The binder, an antibody Fv, covers a largely hydrophobic surface of a DUF4160 domain-containing protein from Bacteriovoracaceae, made up of strands, neighbouring loops and a helical face. All structures and binding outcomes here come from computational prediction, not from measurement.

Target sequence: MPKLYEYKGLVIFFYSNEHEPIHVHAQYGDTEGKIEIVLLMGQIVGLKYERVTGRKSLNRSKRLQFEKLVKVLADEIVQSWINYFVLHKKIITKKIDLKL

Starting design: VH: EVQLQESGPSLVKPSQTLSLTCSVTGDSSTINFWSWIRKFPGNKLEYMGYISNGGKTNYHPSLKSRISITRDTSKNQHYLQLSSVTTEDTATYYCANLTTFYWGEGTLVTVSA VL: DIVLTQSPATLSVTPGDSVSLSCRASQSVSFQLHWYQQKSHESPRLLIKYIIFRDSGIPSRFSGSGSGTDFTLSINSVETEDFGMYFCQQEWGSPVTFGGGTKLEIK

Predicted structure:
């Protein structure tokens, strides 16, 4: 389970066996959510928050923090996804302490 | 489940406008790019263009002077108009969503005098 | 336009054979390369998206590989239902383009 970021108690990560590209996940305690990064013609054209089947949803505050983080870092997240799944490179976790 | 279905005339005369409707059911996404793609005799696929949920359009440059894609959100339909057709526009026409990968069944349109 | 060249144009095999279908791009398409199957009188069916990810319900005998400009669809132990056309599609550049297809047919 490669971790991308730690941010205000959120852990932002990929599942190593993910079958739904391109999704990035966030967990906070026993709660979890995911965001689909929608691509078309080489551009990010949308971000869609989704609940994870069988998991408790992020509370509203953590969901908003997760959405804001992904909005700011979407390009970097897509590059991390390519690096991990296509190029078979390891992910180095970043701690994010800045207010976004 | 999302389903797409094309409808319209199967025969169009040269110089007329080809008009097709795509009807969408079961869609729950707010991020959609409603597209038209055609398959020529000989198995060549060509992207024609899209309209987004927000009404933005993108057209293949070779078709830009002849193509219009529009939508009616109240009916969950989007439409293709291709003007000044020739026999080279004979193809199976598909509606599709390029970001969710759903395709309609396709409809053959023959352009013939 | 980014040209996708598929080879071979036709591949004749016996069920049980393993095959590889090639898609070569005229310039890099990064990771936005998809594979479709199309049988006679049907619409295209998504097999693999983003080079390697099988769509839901696609049998594990289908796999994708490659990067940049060279991509491969592999079918391990072809079954009778696998005969038909196979297309690659890129969505990195504008416009979206498709390969010319490979016809997989029974020997």
């Amino acid at each position: 389970m490669p971790k991308l970021y730690e941010y205000k108690g959120l852990v932002i990560f990929f599942y190593s066996n993910e079958h739904e590209p391109i999704h990035v996940h966030a967990q906070y305690g026993d709660t979890e959510g995911k965001i689909e990064i929608v691509l078309l013609m080489g551009q990010i054209v949308g971000l869609k928050y989704e609940r994870v089947t069988g998991r408790k949803s992020l509370n509203r505050s953590k969901r908003l923090q997760f959405e804001k983080l992904v909005k700011v870092l979407a390009d970097e997240i897509v590059q991390s996804w390519i690096n991990y799944f296509v190029l078979h490179k390891k992910i180095i976790t970043k701690k994010i302490d800045l207010k976004l | 489940e999302v389903q797409l279905q094309e409808s319209g005339p199967s025969l169009v005369k040269p110089s007329q406008t080809l008009s097709l409707t795509c009807s969408v059911t079961g869609d729950s996404s707010t991020i959609n790019f409603w597209s038209w793609i055609r398959k020529f005799p000989g198995n060549k696929l060509e992207y024609m263009g899209y309209i987004s949920n927000g009404g933005k359009t993108n057209y293949h440059p070779s078709l830009k002077s002849r193509i219009s894609i529009t939508r009616d959100t109240s009916k969950n339909q989007h439409y293709l108009q291709l003007s000044s057709v020739t026999t080279e526009d004979t193809a199976t026409y598909y509606c599709a969503n390029l970001t969710t990968f759903y395709w309609g069944e396709g409809t053959l349109v023959t352009v013939s005098a | 336009d980014i040209v996708l060249t598929q080879s071979p144009a036709t591949l004749s095999v016996t069920p049980g054979d393993s095959v590889s279908l090639s898609c070569r791009a005229s310039q890099s398409v990064s990771f936005q390369l998809h594979w479709y199957q199309q049988k006679s009188h049907e619409s295209p069916r998504l097999l693999i998206k983003y080079i390697i990810f099988r769509d839901s319900g696609i049998p594990s005998r289908f796999s994708g590989s490659g990067s940049g400009t060279d991509f491969t669809l592999s079918i391990n132990s072809v079954e009778t239902e696998d005969f038909g056309m196979y297309f690659c599609q890129q969505e990195w550049g504008s416009p979206v383009t498709f390969g010319g297809g490979t016809k997989l047919e029974i020997k």

Residues are numbered sequentially along each chain, and binder residues are marked heavy-chain or light-chain. At the start, the heavy chain lies mainly over target Val38, Leu40, Met41 and Val45. Light-chain CDR-L3 meets the target's Met41–Gly42 loop, while CDR-L1 and CDR-L2 cover Pro21, Leu39 and the helical residues Trp81, Ile82 and Phe85.

Round 1 makes light-chain Glu91→Met and Trp92→Phe in CDR-L3, and the pair is expected to enhance affinity. Met91 adds contact with target Leu40 and keeps the backbone hydrogen bond to Met41, though not the one to Gly42. Phe92 holds target Gly42 as tryptophan did. Replacing a charge beside a leucine with a flexible nonpolar chain plausibly helps, but neither edit is tested alone. Both enter the running best.

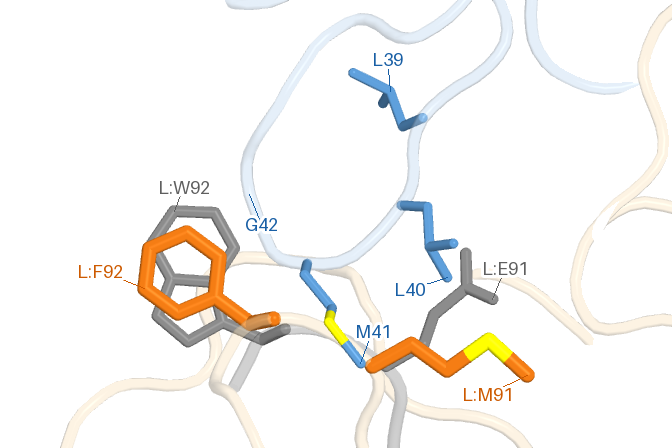
Light-chain Glu91→Met and Trp92→Phe by target Leu39 to Gly42, with old side chains gray, new ones orange and target residues blue. The close-ups each come from a single predicted structure, whose polar contacts are dashed; the text counts only contacts that most of the models share.

In round 2, light-chain Ile52→Leu in CDR-L2 leaves predicted binding essentially unchanged. Isoleucine rests against target Phe85, whereas leucine only grazes Phe85 and Val86, so a close fit here seems to matter little. Ile52 stays.

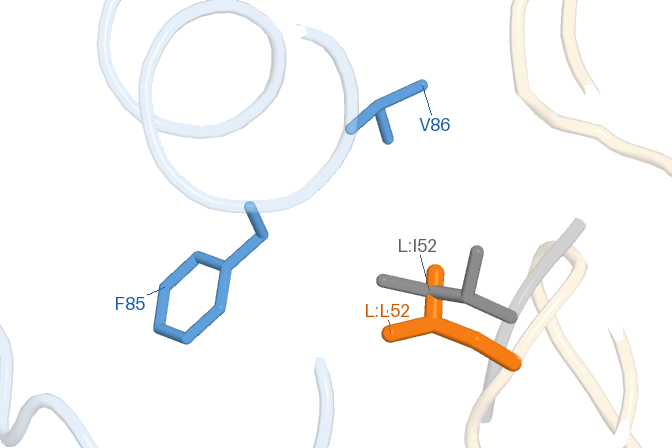
Light-chain Ile52→Leu beside target Phe85 and Val86.

Round 3 tests light-chain Phe31→Pro in CDR-L1, which is predicted to bind better. Proline gives up target Ile22 and Val78 but keeps Leu39, Trp81 and Ile82. Light-chain Gln32 now contacts target Leu39 and hydrogen-bonds to its backbone, and light-chain Tyr50 reaches Ile22. The compact, rigid ring may let its neighbours settle closer. Pro31 is carried forward.

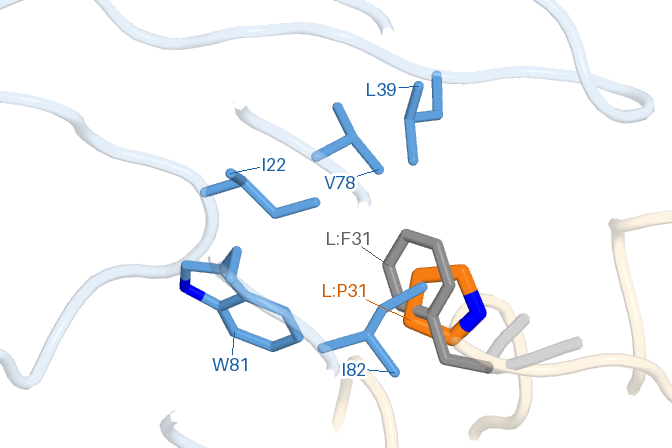
Light-chain Phe31→Pro among target Ile22, Leu39, Val78, Trp81 and Ile82.

Round 4 pairs heavy-chain Tyr50→Asp in CDR-H2 with light-chain Val96→Thr in CDR-L3, and expected affinity falls. The tyrosine covers target Leu40 and Met41, but aspartate hardly reaches Met41. Thr96 moves closer to that methionine, while heavy-chain Asn58 loses it. A short, charged group is probably a poor substitute for a ring over these nonpolar residues. Neither edit is kept.

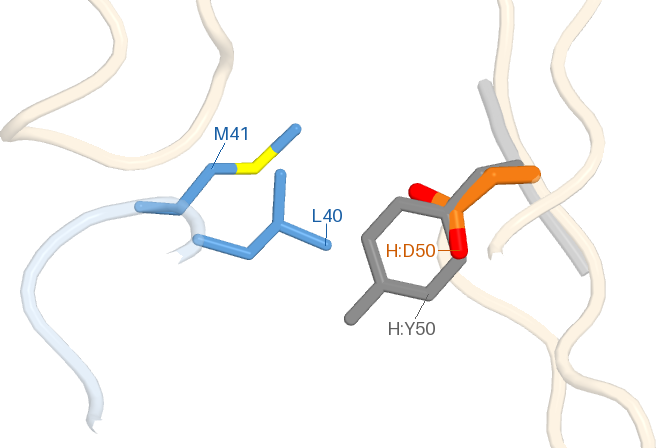
Heavy-chain Tyr50→Asp beside target Leu40 and Met41.

With light-chain Gln32→Phe and Phe92→Gln, round 5 is predicted to bind far worse. Phe32 still touches target Leu39 but cannot make glutamine's hydrogen bonds to the backbone of Leu39 and Gly42. Gln92 keeps the backbone bond to Gly42 without packing against it. The exchange appears to put polar and aromatic groups where each is less useful, and it is discarded.

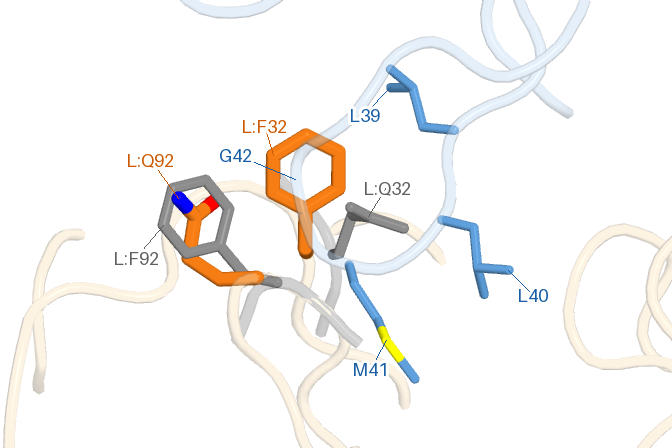
Light-chain Gln32→Phe and Phe92→Gln around target Leu39 to Gly42.

Round 6 introduces heavy-chain Ile31→Ser and Phe33→Lys in CDR-H1, which are expected to reduce affinity sharply. In the running best, the isoleucine lies against target Val38, Gly46 and Lys48, and the phenylalanine against Leu40 and Val45. The variant cannot be placed reliably on the target, so its contacts are unknown. Loss of hydrophobic cover is a likely cause, and both edits are dropped.

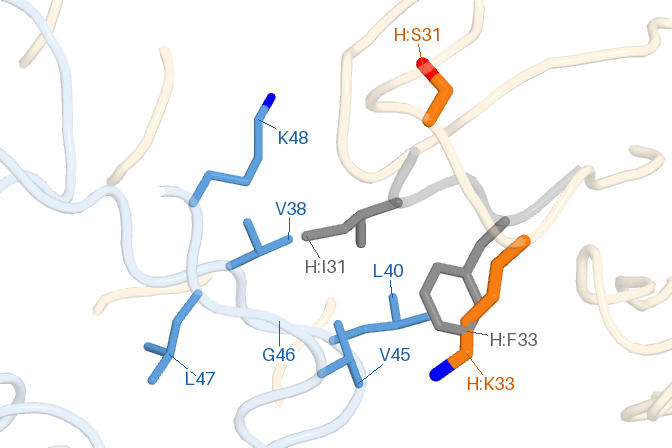
Heavy-chain Ile31→Ser and Phe33→Lys, laid onto the earlier design's pose, near target Val38, Leu40, Val45 and Lys48.

Light-chain Ser94→Ala in CDR-L3, the edit of round 7, is predicted to bind worse. Both residues touch target Met41, so the local contacts do not explain the result. Farther away, heavy-chain Ile31 loses its contacts as a few others form. Ser94 is retained.

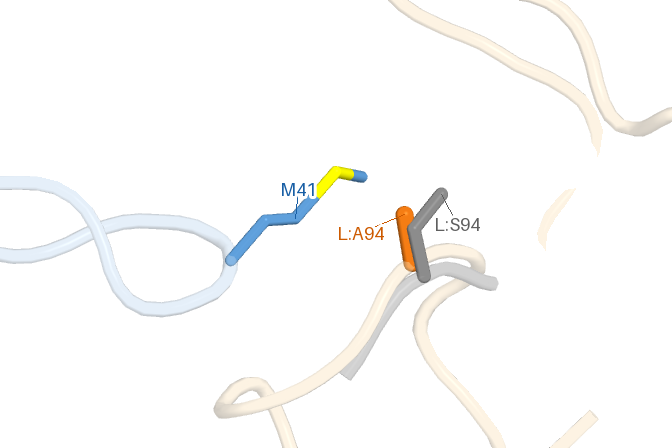
Light-chain Ser94→Ala beside target Met41.

Round 8 makes light-chain Phe53→His in CDR-L2, and the expected loss of affinity is large. Phenylalanine spans target His19, Pro21, Trp81 and Phe85. Histidine hydrogen-bonds to the His19 backbone and touches His19 and Glu20, but leaves the other three. One polar bond apparently cannot replace that nonpolar packing, and Phe53 stays.

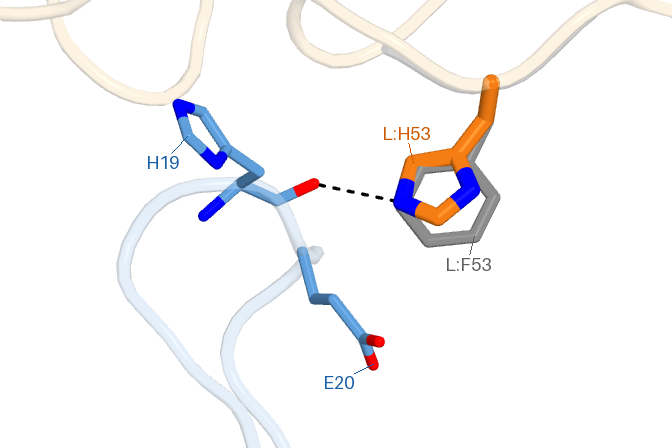
Light-chain Phe53→His by target His19 and Glu20, with the old binder laid onto the new pose.

In round 9, heavy-chain Thr99→Asn in CDR-H3 and light-chain Tyr50→Phe in CDR-L2 together lower predicted affinity. Asn99 still meets target Val38, and Phe50 still meets Pro21, Ile22 and Trp81. The unchanged contacts offer no explanation, and the pair is set aside.

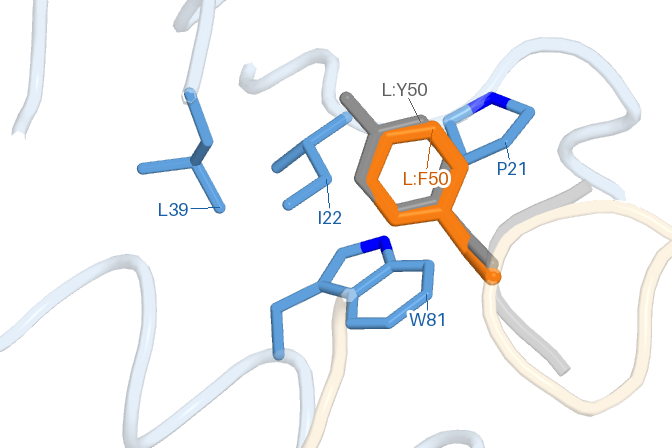
Light-chain Tyr50→Phe among target Pro21, Ile22, Leu39 and Trp81.

Round 10 combines light-chain Pro31→Val and Gln32→Val, and is predicted to bind much worse. Val31 trades target Leu39 for Val86, while Val32 only brushes Leu39 and loses both hydrogen bonds. The binder also sits differently, with heavy-chain Ile31 leaving the target. CDR-L1 seems to lose its hold on the strand, and the running best stands.

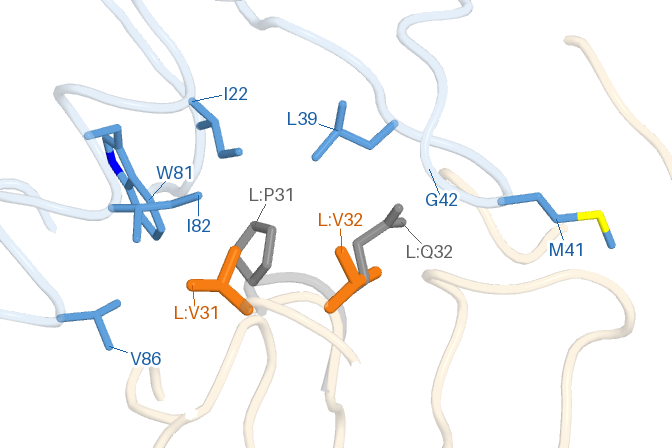
Light-chain Pro31→Val and Gln32→Val near target Leu39, Gly42, Trp81, Ile82 and Val86.

Heavy-chain Ile31→Gln and light-chain Phe53→Lys follow in round 11 and are expected to reduce affinity greatly. Gln31 finds no consistent partner, and Lys53 merely skims target Glu18, His19, Glu20 and Trp81. The nearby acidic residues do not appear to compensate for the lost ring, although two nonpolar side chains go at once. Neither edit is kept.

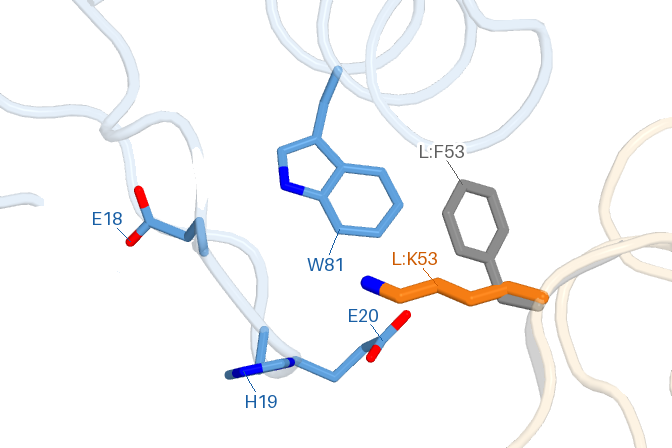
Light-chain Phe53→Lys near target Glu18, His19, Glu20 and Trp81, with the old binder laid onto the new pose.

Round 12 changes CDR-H3 with heavy-chain Leu98→Trp and Thr99→Lys, giving far worse predicted binding. Trp98 keeps target Leu40, but light-chain Met91 loses it, perhaps through crowding. Lys99 leaves target Val38 for a salt bridge with Glu36, which also brings it near the like charge of Lys48. Bulk and repulsion may both contribute, and the edits are dropped.

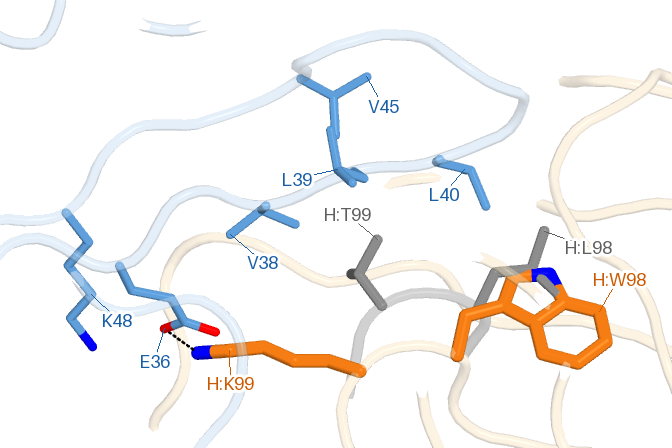
Heavy-chain Leu98→Trp and Thr99→Lys near target Glu36, Val38, Leu40 and Lys48.

For round 13 the edits are light-chain Tyr50→Ile and Gly93→Tyr, and the variant is predicted to bind far worse. No dependable placement emerges. Isoleucine may not cover target Pro21, Ile22 and Trp81 as the ring does, or tyrosine may not fit where the CDR-L3 glycine skirts Met41. The running best is unchanged.

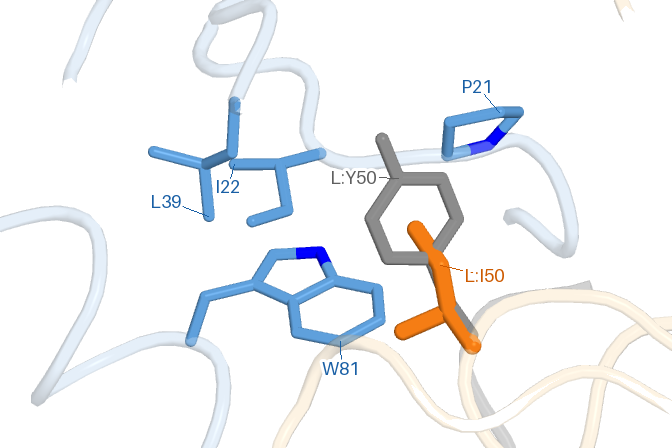
Light-chain Tyr50→Ile among target Pro21, Ile22, Leu39 and Trp81.

Round 14 tests light-chain Tyr50→Phe with Phe92→Leu, and expected affinity is about the same. Both positions keep their contacts, although light-chain Gln32 loses its hydrogen bond to target Gly42. The tyrosine hydroxyl thus seems dispensable, which points tentatively to heavy-chain Thr99→Asn as the cost in round 9. Neither edit is adopted.

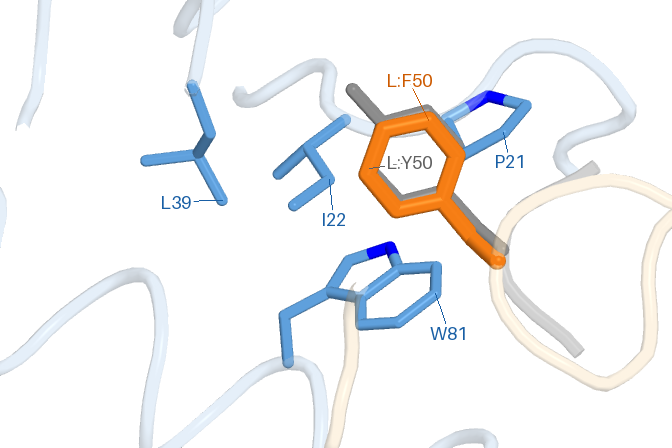
Light-chain Tyr50→Phe next to target Pro21, Ile22, Leu39 and Trp81.

In round 15, heavy-chain Asn58→Val in CDR-H2 is expected to reduce affinity substantially. Asparagine lies against target Met41, while valine makes only marginal contact, and heavy-chain Ile31 again loses its partners. Shape may matter more than hydrophobicity at this position. Asn58 stays.

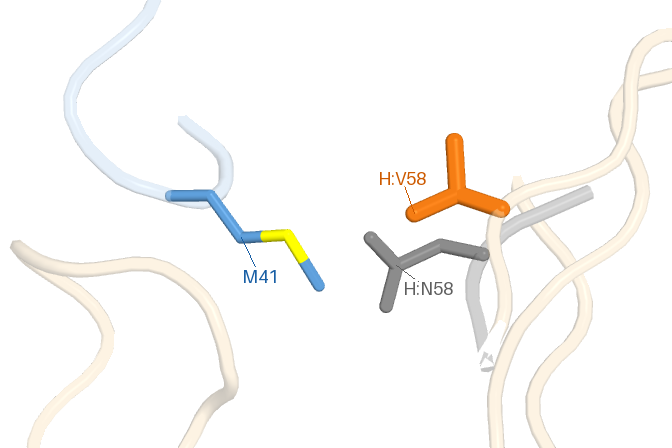
Heavy-chain Asn58→Val beside target Met41.

Round 16 makes light-chain Ser30→Asn and Gln32→Glu in CDR-L1, and the design is predicted to bind better. Asn30 stays peripheral, grazing target Ile82 and Val86. Glu32 keeps contact with Leu39, but its hydrogen bonds go to the backbone of Met41 and Gly42 instead of Leu39 and Gly42. A carboxylate is well suited to accepting bonds from consecutive backbone amides, though its contribution is not isolated. Both edits join the running best.

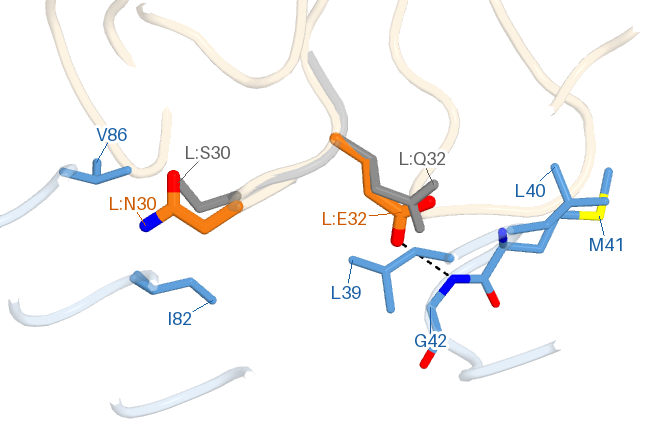
Light-chain Gln32→Glu and Ser30→Asn near target Leu39 to Gly42, Ile82 and Val86.

Round 17 introduces light-chain Asn30→Thr and Phe92→Tyr, with no appreciable change in predicted binding. Thr30 makes closer contact with target Ile82, and Tyr92 preserves both the packing and the backbone bond at Gly42. Both positions seem to tolerate modest changes, and the running best is retained.

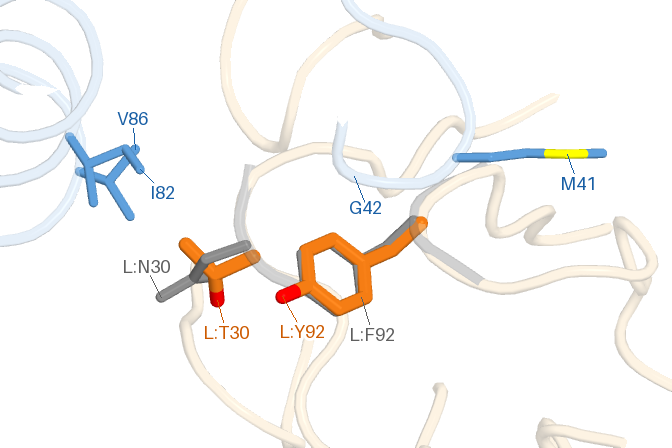
Light-chain Asn30→Thr and Phe92→Tyr near target Met41, Gly42, Ile82 and Val86.

The best design overall is that of round 16, with light-chain Ser30→Asn, Phe31→Pro, Gln32→Glu, Glu91→Met and Trp92→Phe. It is predicted to bind far better than the starting design, and its interface is modelled with confidence.

Final design: VH: EVQLQESGPSLVKPSQTLSLTCSVTGDSSTINFWSWIRKFPGNKLEYMGYISNGGKTNYHPSLKSRISITRDTSKNQHYLQLSSVTTEDTATYYCANLTTFYWGEGTLVTVSA VL: DIVLTQSPATLSVTPGDSVSLSCRASQSVNPELHWYQQKSHESPRLLIKYIIFRDSGIPSRFSGSGSGTDFTLSINSVETEDFGMYFCQQMFGSPVTFGGGTKLEIK

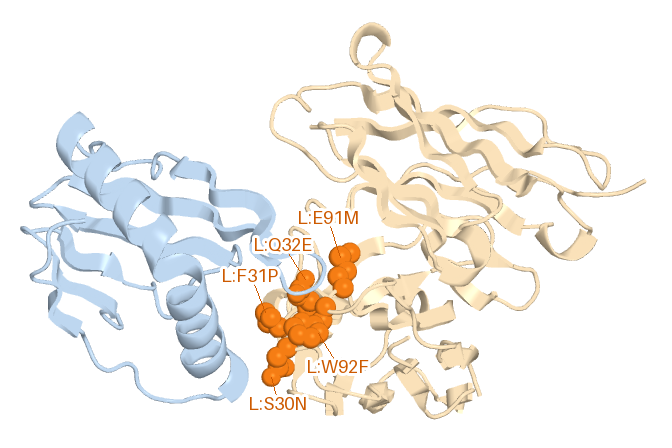
The final complex, with the target pale blue, the binder pale orange and side chains that differ from the start as orange spheres.

For this target, the predictions favor nonpolar cover over two patches, with hydrogen bonds to the loop backbone. Around target Leu40, Met41 and Val45, they favor aromatic heavy-chain Phe33 and Tyr50 and aliphatic heavy-chain Leu98 and light-chain Met91. Around target Pro21, Trp81 and Phe85, they favor phenylalanine at light-chain 53 and tyrosine or phenylalanine at light-chain 50, with compact Pro31 between target Leu39 and the helix. Light-chain 32 does best with a hydrogen-bonding side chain, glutamate in the best design, while light-chain 92 accepts several hydrophobic residues against target Gly42.

The predictions also favor keeping heavy-chain Asn58 and Thr99 and light-chain Ser94, whereas light-chain 30 and 52 allow some variation. They weigh against polar or charged replacements for the rings on either patch, nonpolar residues at light-chain 32, and added bulk with positive charge in CDR-H3, though most of these rest on paired edits.